# Minibinder edits against a bacterial PTS EIIB type-3 domain

The binder covers a mostly helical surface of a bacterial PTS EIIB type-3 domain-containing protein, where aromatic and aliphatic side chains lie among charged ones. It is an 85-residue minibinder that meets this surface with helices 1 and 3. All structures here are computed models, and the binding outcomes are predictions drawn from them, not measurements.

Target sequence: MRILFIMDITKEVGWYARIYYELADLKKEVEEYFSRSYNVSTDPTKVALADLVVLPEIVEPFFQEKKNKHVLVVPTTFFLTKDFDQIKKLIDLQTNDIS

Starting binder: SLSLAEKVNAALADIYKKADALDKKIKANKAKGKDEEISKKLIKEADELEKEAKKAVEGLDPKAKKHALEVIKVGIFLLKRDTRQ

The two are predicted to dock like this:
Amino acid sequence: MRILFIMDITKEVGWYARIYYELADLKKEVEEYFSRSYNVSTDPTKVALADLVVLPEIVEPFFQEKKNKHVLVVPTTFFLTKDFDQIKKLIDLQTNDIS
Amino acid sequence: SLSLAEKVNAALADIYKKADALDKKIKANKAKGKDEEISKKLIKEADELEKEAKKAVEGLDPKAKKHALEVIKVGIFLLKRDTRQ
Repeated sequence: MRILFIMDITKEVGWYARIYYELADLKKEVEEYFSRSYNVSTDPTKVALADLVVLPEIVEPFFQEKKNKHVLVVPTTFFLTKDFDQIKKLIDLQTNDIS
Repeated sequence: SLSLAEKVNAALADIYKKADALDKKIKANKAKGKDEEISKKLIKEADELEKEAKKAVEGLDPKAKKHALEVIKVGIFLLKRDTRQ
């Protein structure tokens, strides 16, 4: 199961560009945590390879590539507070439904 | 028609300017050793900015308003976190 986190908050969405300085570190933490259970990436260019795409809610309106992709939208605050256990519960449920 | 991002950014343009001003106050307070009474005032300013931002997006269509509220929530969260750190 290949999981892609699209966490890039684009400059077109104004105010939260402030998170830009922390994004690289947050992506690294996401990859470290979830690689224990899944084949994961935070590289948005890998959409075609992904079996499941995970998005924070703030990113969801800008994700247009929905053809035959399973998409899980997660509250943005779970990423900001690093509540990875809660995100993992949602991913685990979704991957059980896929398989 | 305007994209979702264009609608939200237009509605929040003045809010973004006020958020930048508040960020500068937060950074100045940290540079001076972070006075606790100033921090409390900055949290109140962030709360007032949130109220103003919610009013600014009231006229948006339901999809744009939903996204704008998420943008506001994230932005205010970051301002308050930066004030407390």

1. Put simply, K66I+I76V is predicted to make the binder stick much less tightly. Both edits are in helix 3, where K66 has no steady contact with the target and I76 packs against target W15. Valine is one carbon shorter and may cover that ring less well, but the variant yields no reliable model of the complex, and neither edit can be singled out.

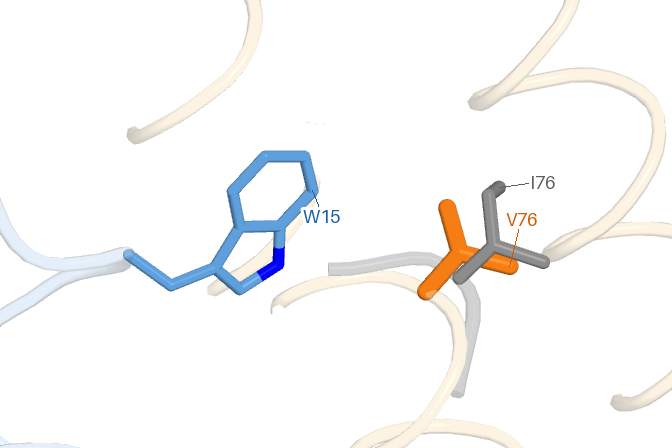
I76V beside target W15, with the old side chain in gray, the new one in orange and target residues in blue. Only one of the repeated predictions is pictured each time, with dashes for its possible hydrogen bonds; the description keeps to bonds found in a majority of the models.

2. Against the best design so far, still the starting binder, V74I loses heavily on predicted affinity. V74, in helix 3, sits against target I58, T76 and L80. The variant cannot be placed on the target with confidence, so it is only an inference that this spot has no room for an extra carbon.

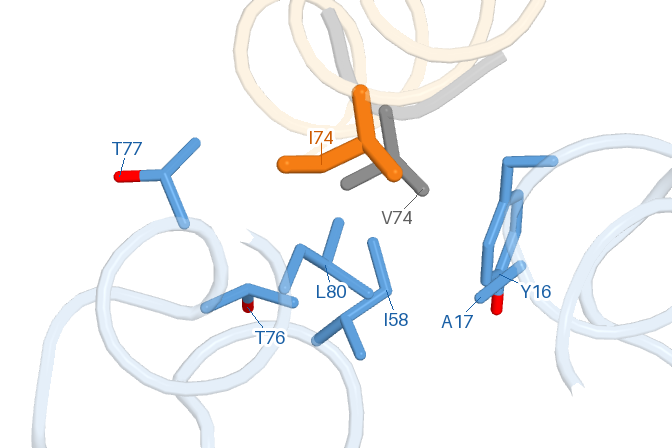
V74I among target Y16, I58, T76 and L80.

3. L78A counts as a loser for predicted binding. L78, in helix 3, makes a hydrophobic contact with target I19 that alanine is probably too short to keep. The modeled placement is too uncertain to confirm this.

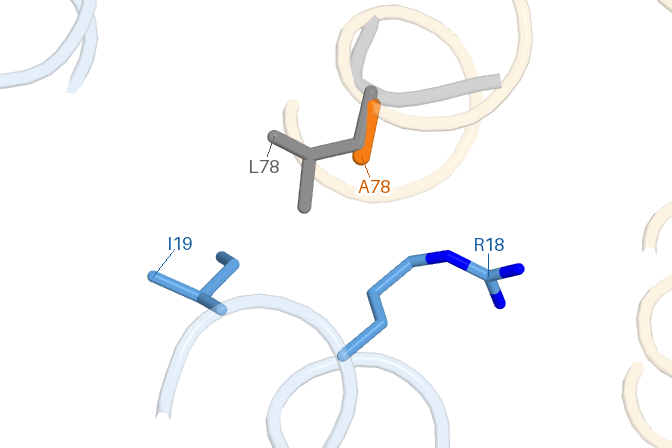
L78A near target R18 and I19.

4. When E70G is modeled, the complex is strongly destabilized. E70, in helix 3, lies against target E57 and I58 and hydrogen-bonds to target T76, despite sharing a negative charge with E57. No dependable pose emerges for the variant. Glycine removes the charge clash, but it also removes the whole side chain and tends to weaken helices, which may cost more.

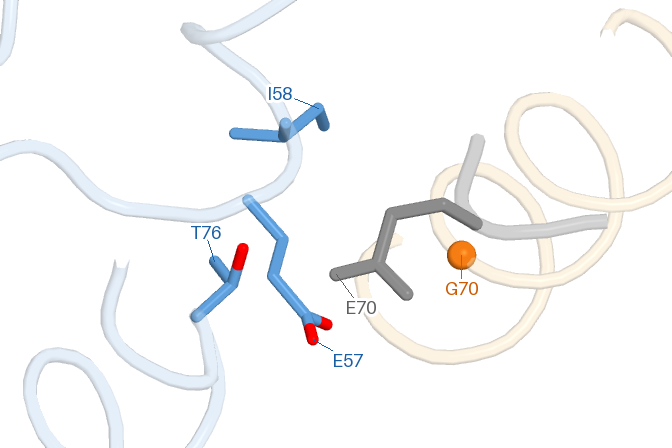
E70G with target E57, I58 and T76.

5. Y16N+A19L, in binder helix 1, greatly strengthens predicted binding. The binder's Y16 packs against target G14 and W15, whereas the smaller N16 hydrogen-bonds to W15. A19 touches only W15, while L19 also reaches target G14 and R18. Further along the helix, binder A5, V8 and N9 all gain contact with the target's Y16, suggesting that the helix seats better. This variant alone cannot divide the credit, and both edits carry forward in the new best design so far.

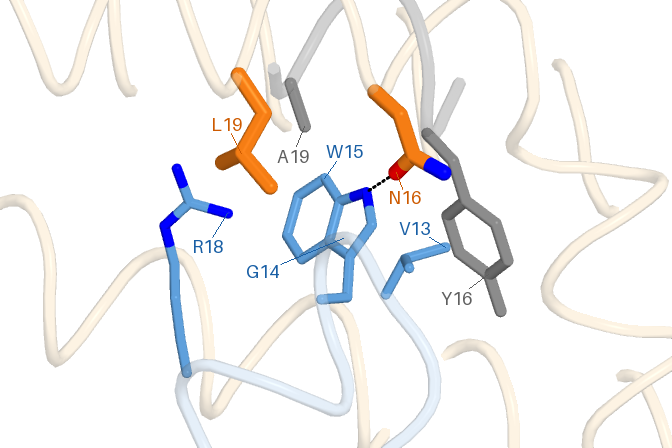
Y16N+A19L beside target V13, G14, W15 and R18.

6. With A5W+D20E, the binder's predicted hold loosens sharply. In helix 1, A5 packs against target Y16 and F62, while the bulky W5 meets target E12 and F62 instead. D20 forms a salt bridge with target R18, but E20 has no steady contact. Binder N9 also leaves target Y16. Either edit could be responsible.

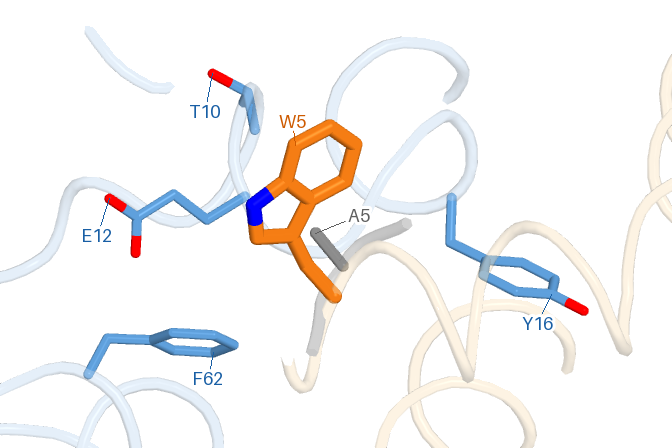
A5W among target T10, E12, Y16 and F62.

7. In short, H67L+I76W is expected to make the binder stick far less tightly. H67, in helix 3, hydrogen-bonds to target Y16 and packs against Y16, I58, P61 and F62. Leucine keeps only F62, and W76 loses the contact that I76 makes with target W15. The binder shifts: V71 gains target V13, but L4 leaves target P61, and A5 and V8 leave target Y16. The two edits' shares are unresolved here.

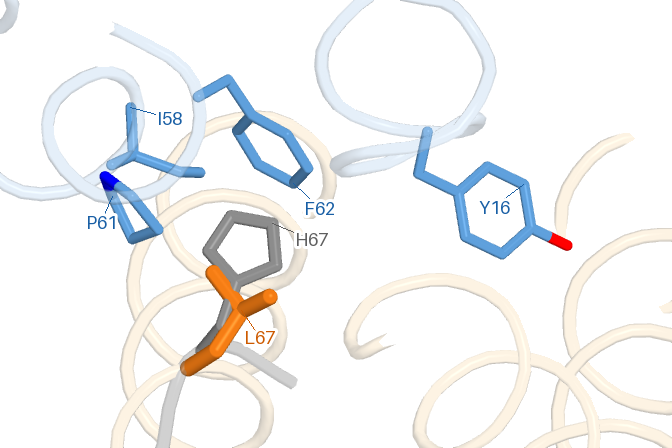
H67L with target Y16, I58, P61 and F62.

8. Compared with the best design so far, D20E alone loses badly on predicted affinity. The salt bridge to target R18 again disappears. Glutamate keeps the charge but is one carbon longer, so the geometry of the acid appears to matter. This edit could account for the loss in variant 6, leaving the effect of A5W unknown.

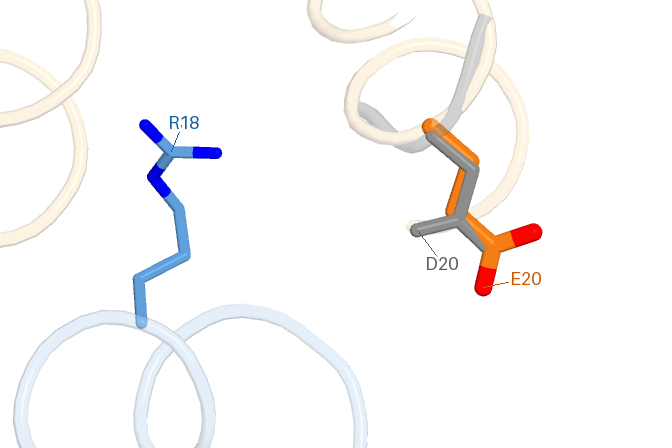
D20E near target R18.

9. A5P rates as about neutral for predicted binding. Proline keeps alanine's contacts with target Y16 and F62 and adds target T10 and E12. Binder N9 gains a hydrogen bond to the backbone of target V13, while D23 loses its salt bridge to target R18 and R81 comes near that like charge. These changes may cancel, and proline is often tolerated near the start of a helix. A5 stays.

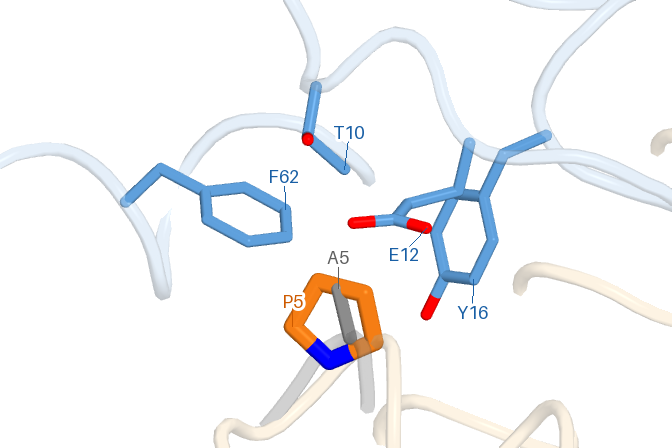
A5P among target T10, E12, Y16 and F62.

10. When N16D is modeled, the stability of the complex is essentially unaffected. Aspartate is nearly the same shape as asparagine and also hydrogen-bonds to target W15. This position seems to accept a small polar side chain with or without a negative charge. N16 stays.

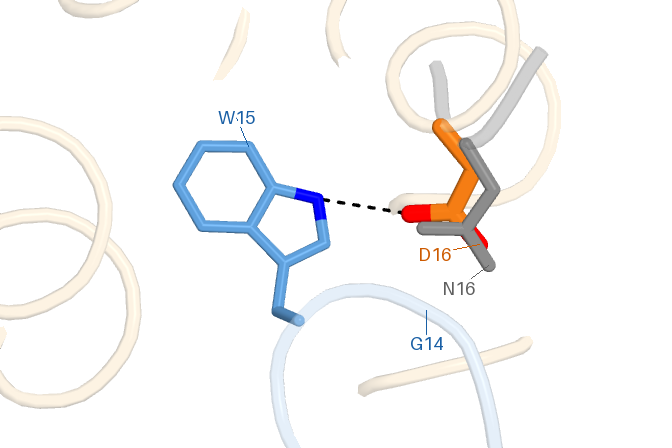
N16D beside target G14 and W15.

11. H67L on its own greatly weakens predicted binding. Leucine still touches target P61 and F62, but loses target I58 and both the packing and the hydrogen bond with target Y16. Binder N9 slips off that tyrosine too. Hydrophobic bulk apparently cannot replace histidine's flat, polar ring, and this edit is enough to give a large loss like that of variant 7.

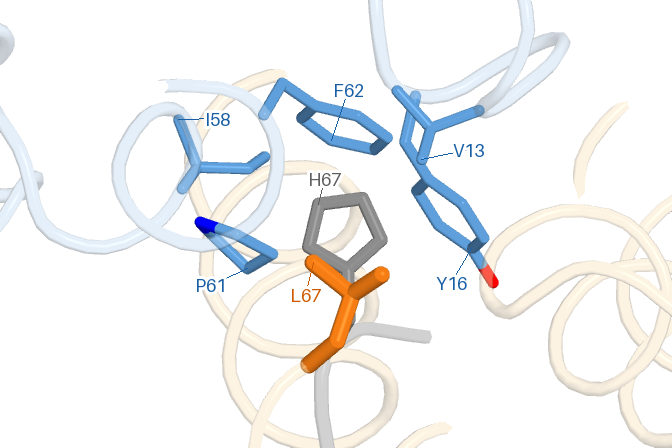
H67L with target V13, Y16, I58, P61 and F62.

12. With E70R, the binder's predicted hold is about unchanged. Arginine still lies against target E57 and removes the charge clash, but gives up target I58 and the hydrogen bond to target T76. That may be an even trade. Together with E70G, it suggests that having a long side chain here matters more than the sign of its charge. E70 stays.

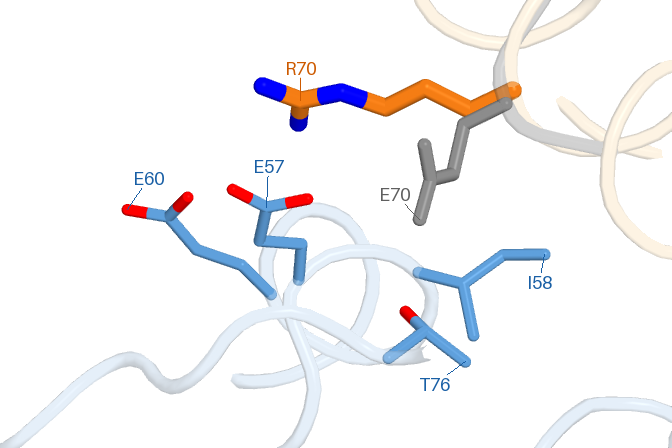
E70R near target E57, I58, E60 and T76.

13. Put simply, L19A is predicted to make the binder stick more tightly. The restored alanine touches only target W15, giving up G14 and R18. Binder N16 loses its hydrogen bond to W15, A53 loses contact with W15, D23 loses its bridge to R18, and R81 moves near R18's like charge. These contacts do not explain the improvement. The edit carries forward, leaving Y16N as the only change in the new best design so far. The gain in variant 5 therefore traces to Y16N, perhaps more through removing the bulky tyrosine than through adding a hydrogen bond.

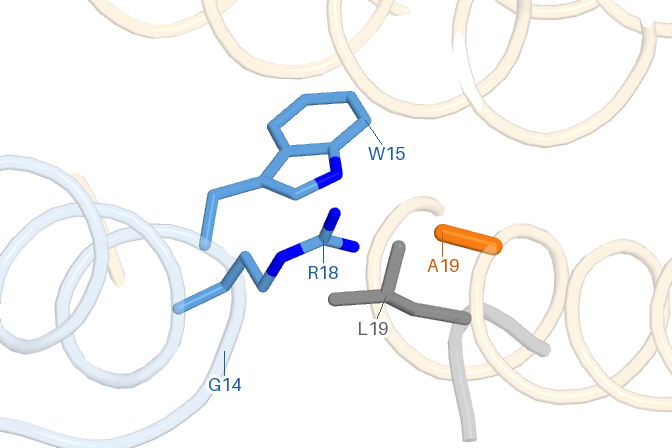
L19A beside target G14, W15 and R18.

14. Against the best design so far, H67F loses by a wide margin on predicted affinity. Phenylalanine keeps target P61 and F62 and adds target V13, but loses target I58 and Y16, including the hydrogen bond. Binder A5 and V8 also leave target Y16, and A5 leaves F62. Gains elsewhere, including a restored bridge from binder D23 to target R18, do not compensate. As with leucine, the likely problem is that the side chain cannot hydrogen-bond to the tyrosine.

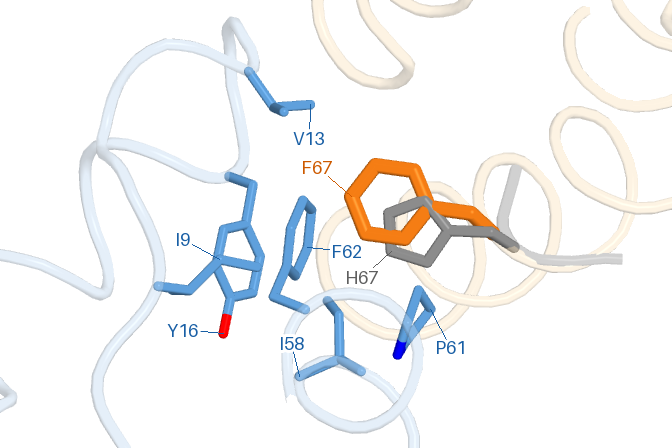
H67F among target V13, Y16, I58, P61 and F62.

15. L12G is a heavy loser for predicted binding. L12, in helix 1, packs against target W15, while glycine makes no steady contact. Binder L4 also loses target F62, and at target R18 a salt bridge from binder D20 replaces the one from D82. Uncovering the tryptophan and making the helix more flexible probably both contribute.

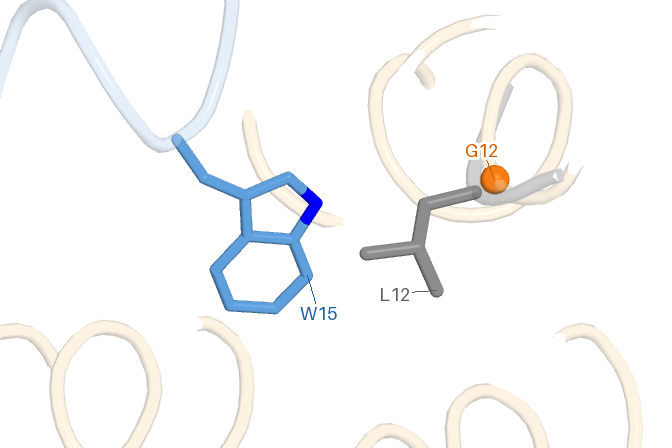
L12G beside target W15.

16. When I15R+V74L is modeled, the complex is greatly destabilized. I15, in helix 1, packs against target W15, which arginine only grazes. L74 keeps valine's contacts with target I19, I58 and T76, but nearby binder E70 loses target E57 and its hydrogen bond to T76, and V71 loses I58. Binder L49 gains target W15 and L78 gains target I19. Crowding at position 74 would fit the V74I result, but the two edits cannot be separated.

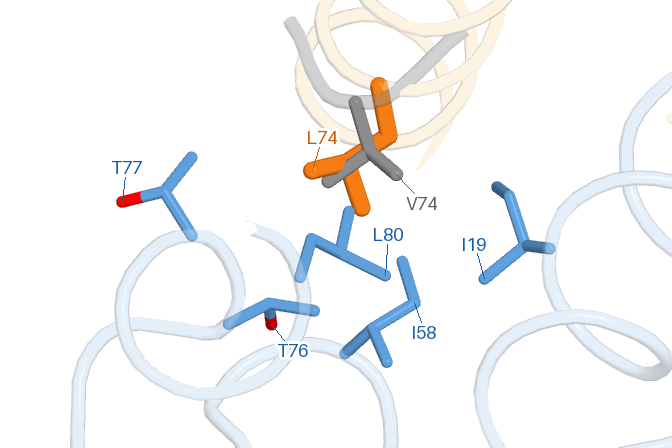
V74L among target I19, I58, T76 and L80.

The best design overall is variant 13. It differs from the start only by Y16N and is predicted to bind far better, with a confidently modeled interface.

Final binder: SLSLAEKVNAALADINKKADALDKKIKANKAKGKDEEISKKLIKEADELEKEAKKAVEGLDPKAKKHALEVIKVGIFLLKRDTRQ

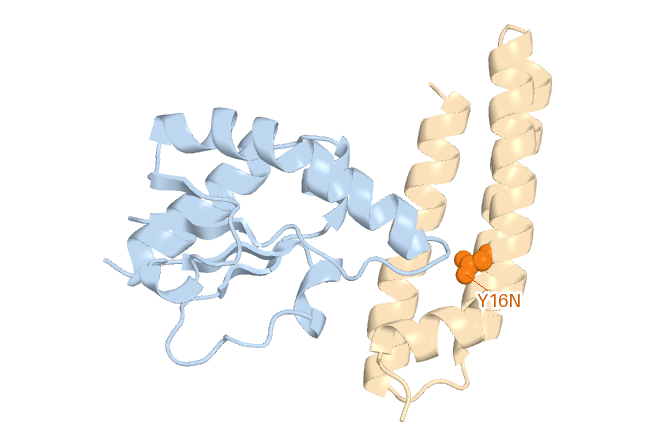
The whole final complex, with the target in pale blue, the binder in pale orange and the side chain that differs from the start as orange spheres.

The predictions favor a binder that surrounds target W15 with aliphatic side chains, here L12, I15, A19, V71, I72 and I76. Beside that ring, binder position 16 does best with a small polar residue, asparagine or aspartate, and position 19 does better with alanine than leucine. Around target Y16, I58, P61 and F62, the models favor histidine at binder position 67, which both packs and hydrogen-bonds, supported by L4, A5, V8 and N9.

Along the rest of helix 3, the predictions favor valine at 74, leucine at 78 and a long side chain of either charge at 70. At the charged edge, binder R81 pairs with target E22 and D82 with target R18, though neither is tested by an edit. Aspartate is preferred to glutamate at binder position 20, even though its bridge to R18 does not appear in every model. The changes to avoid are glycine at 12 or 70, leucine or phenylalanine at 67, a larger side chain at 74, alanine at 78 and a return to tyrosine at 16.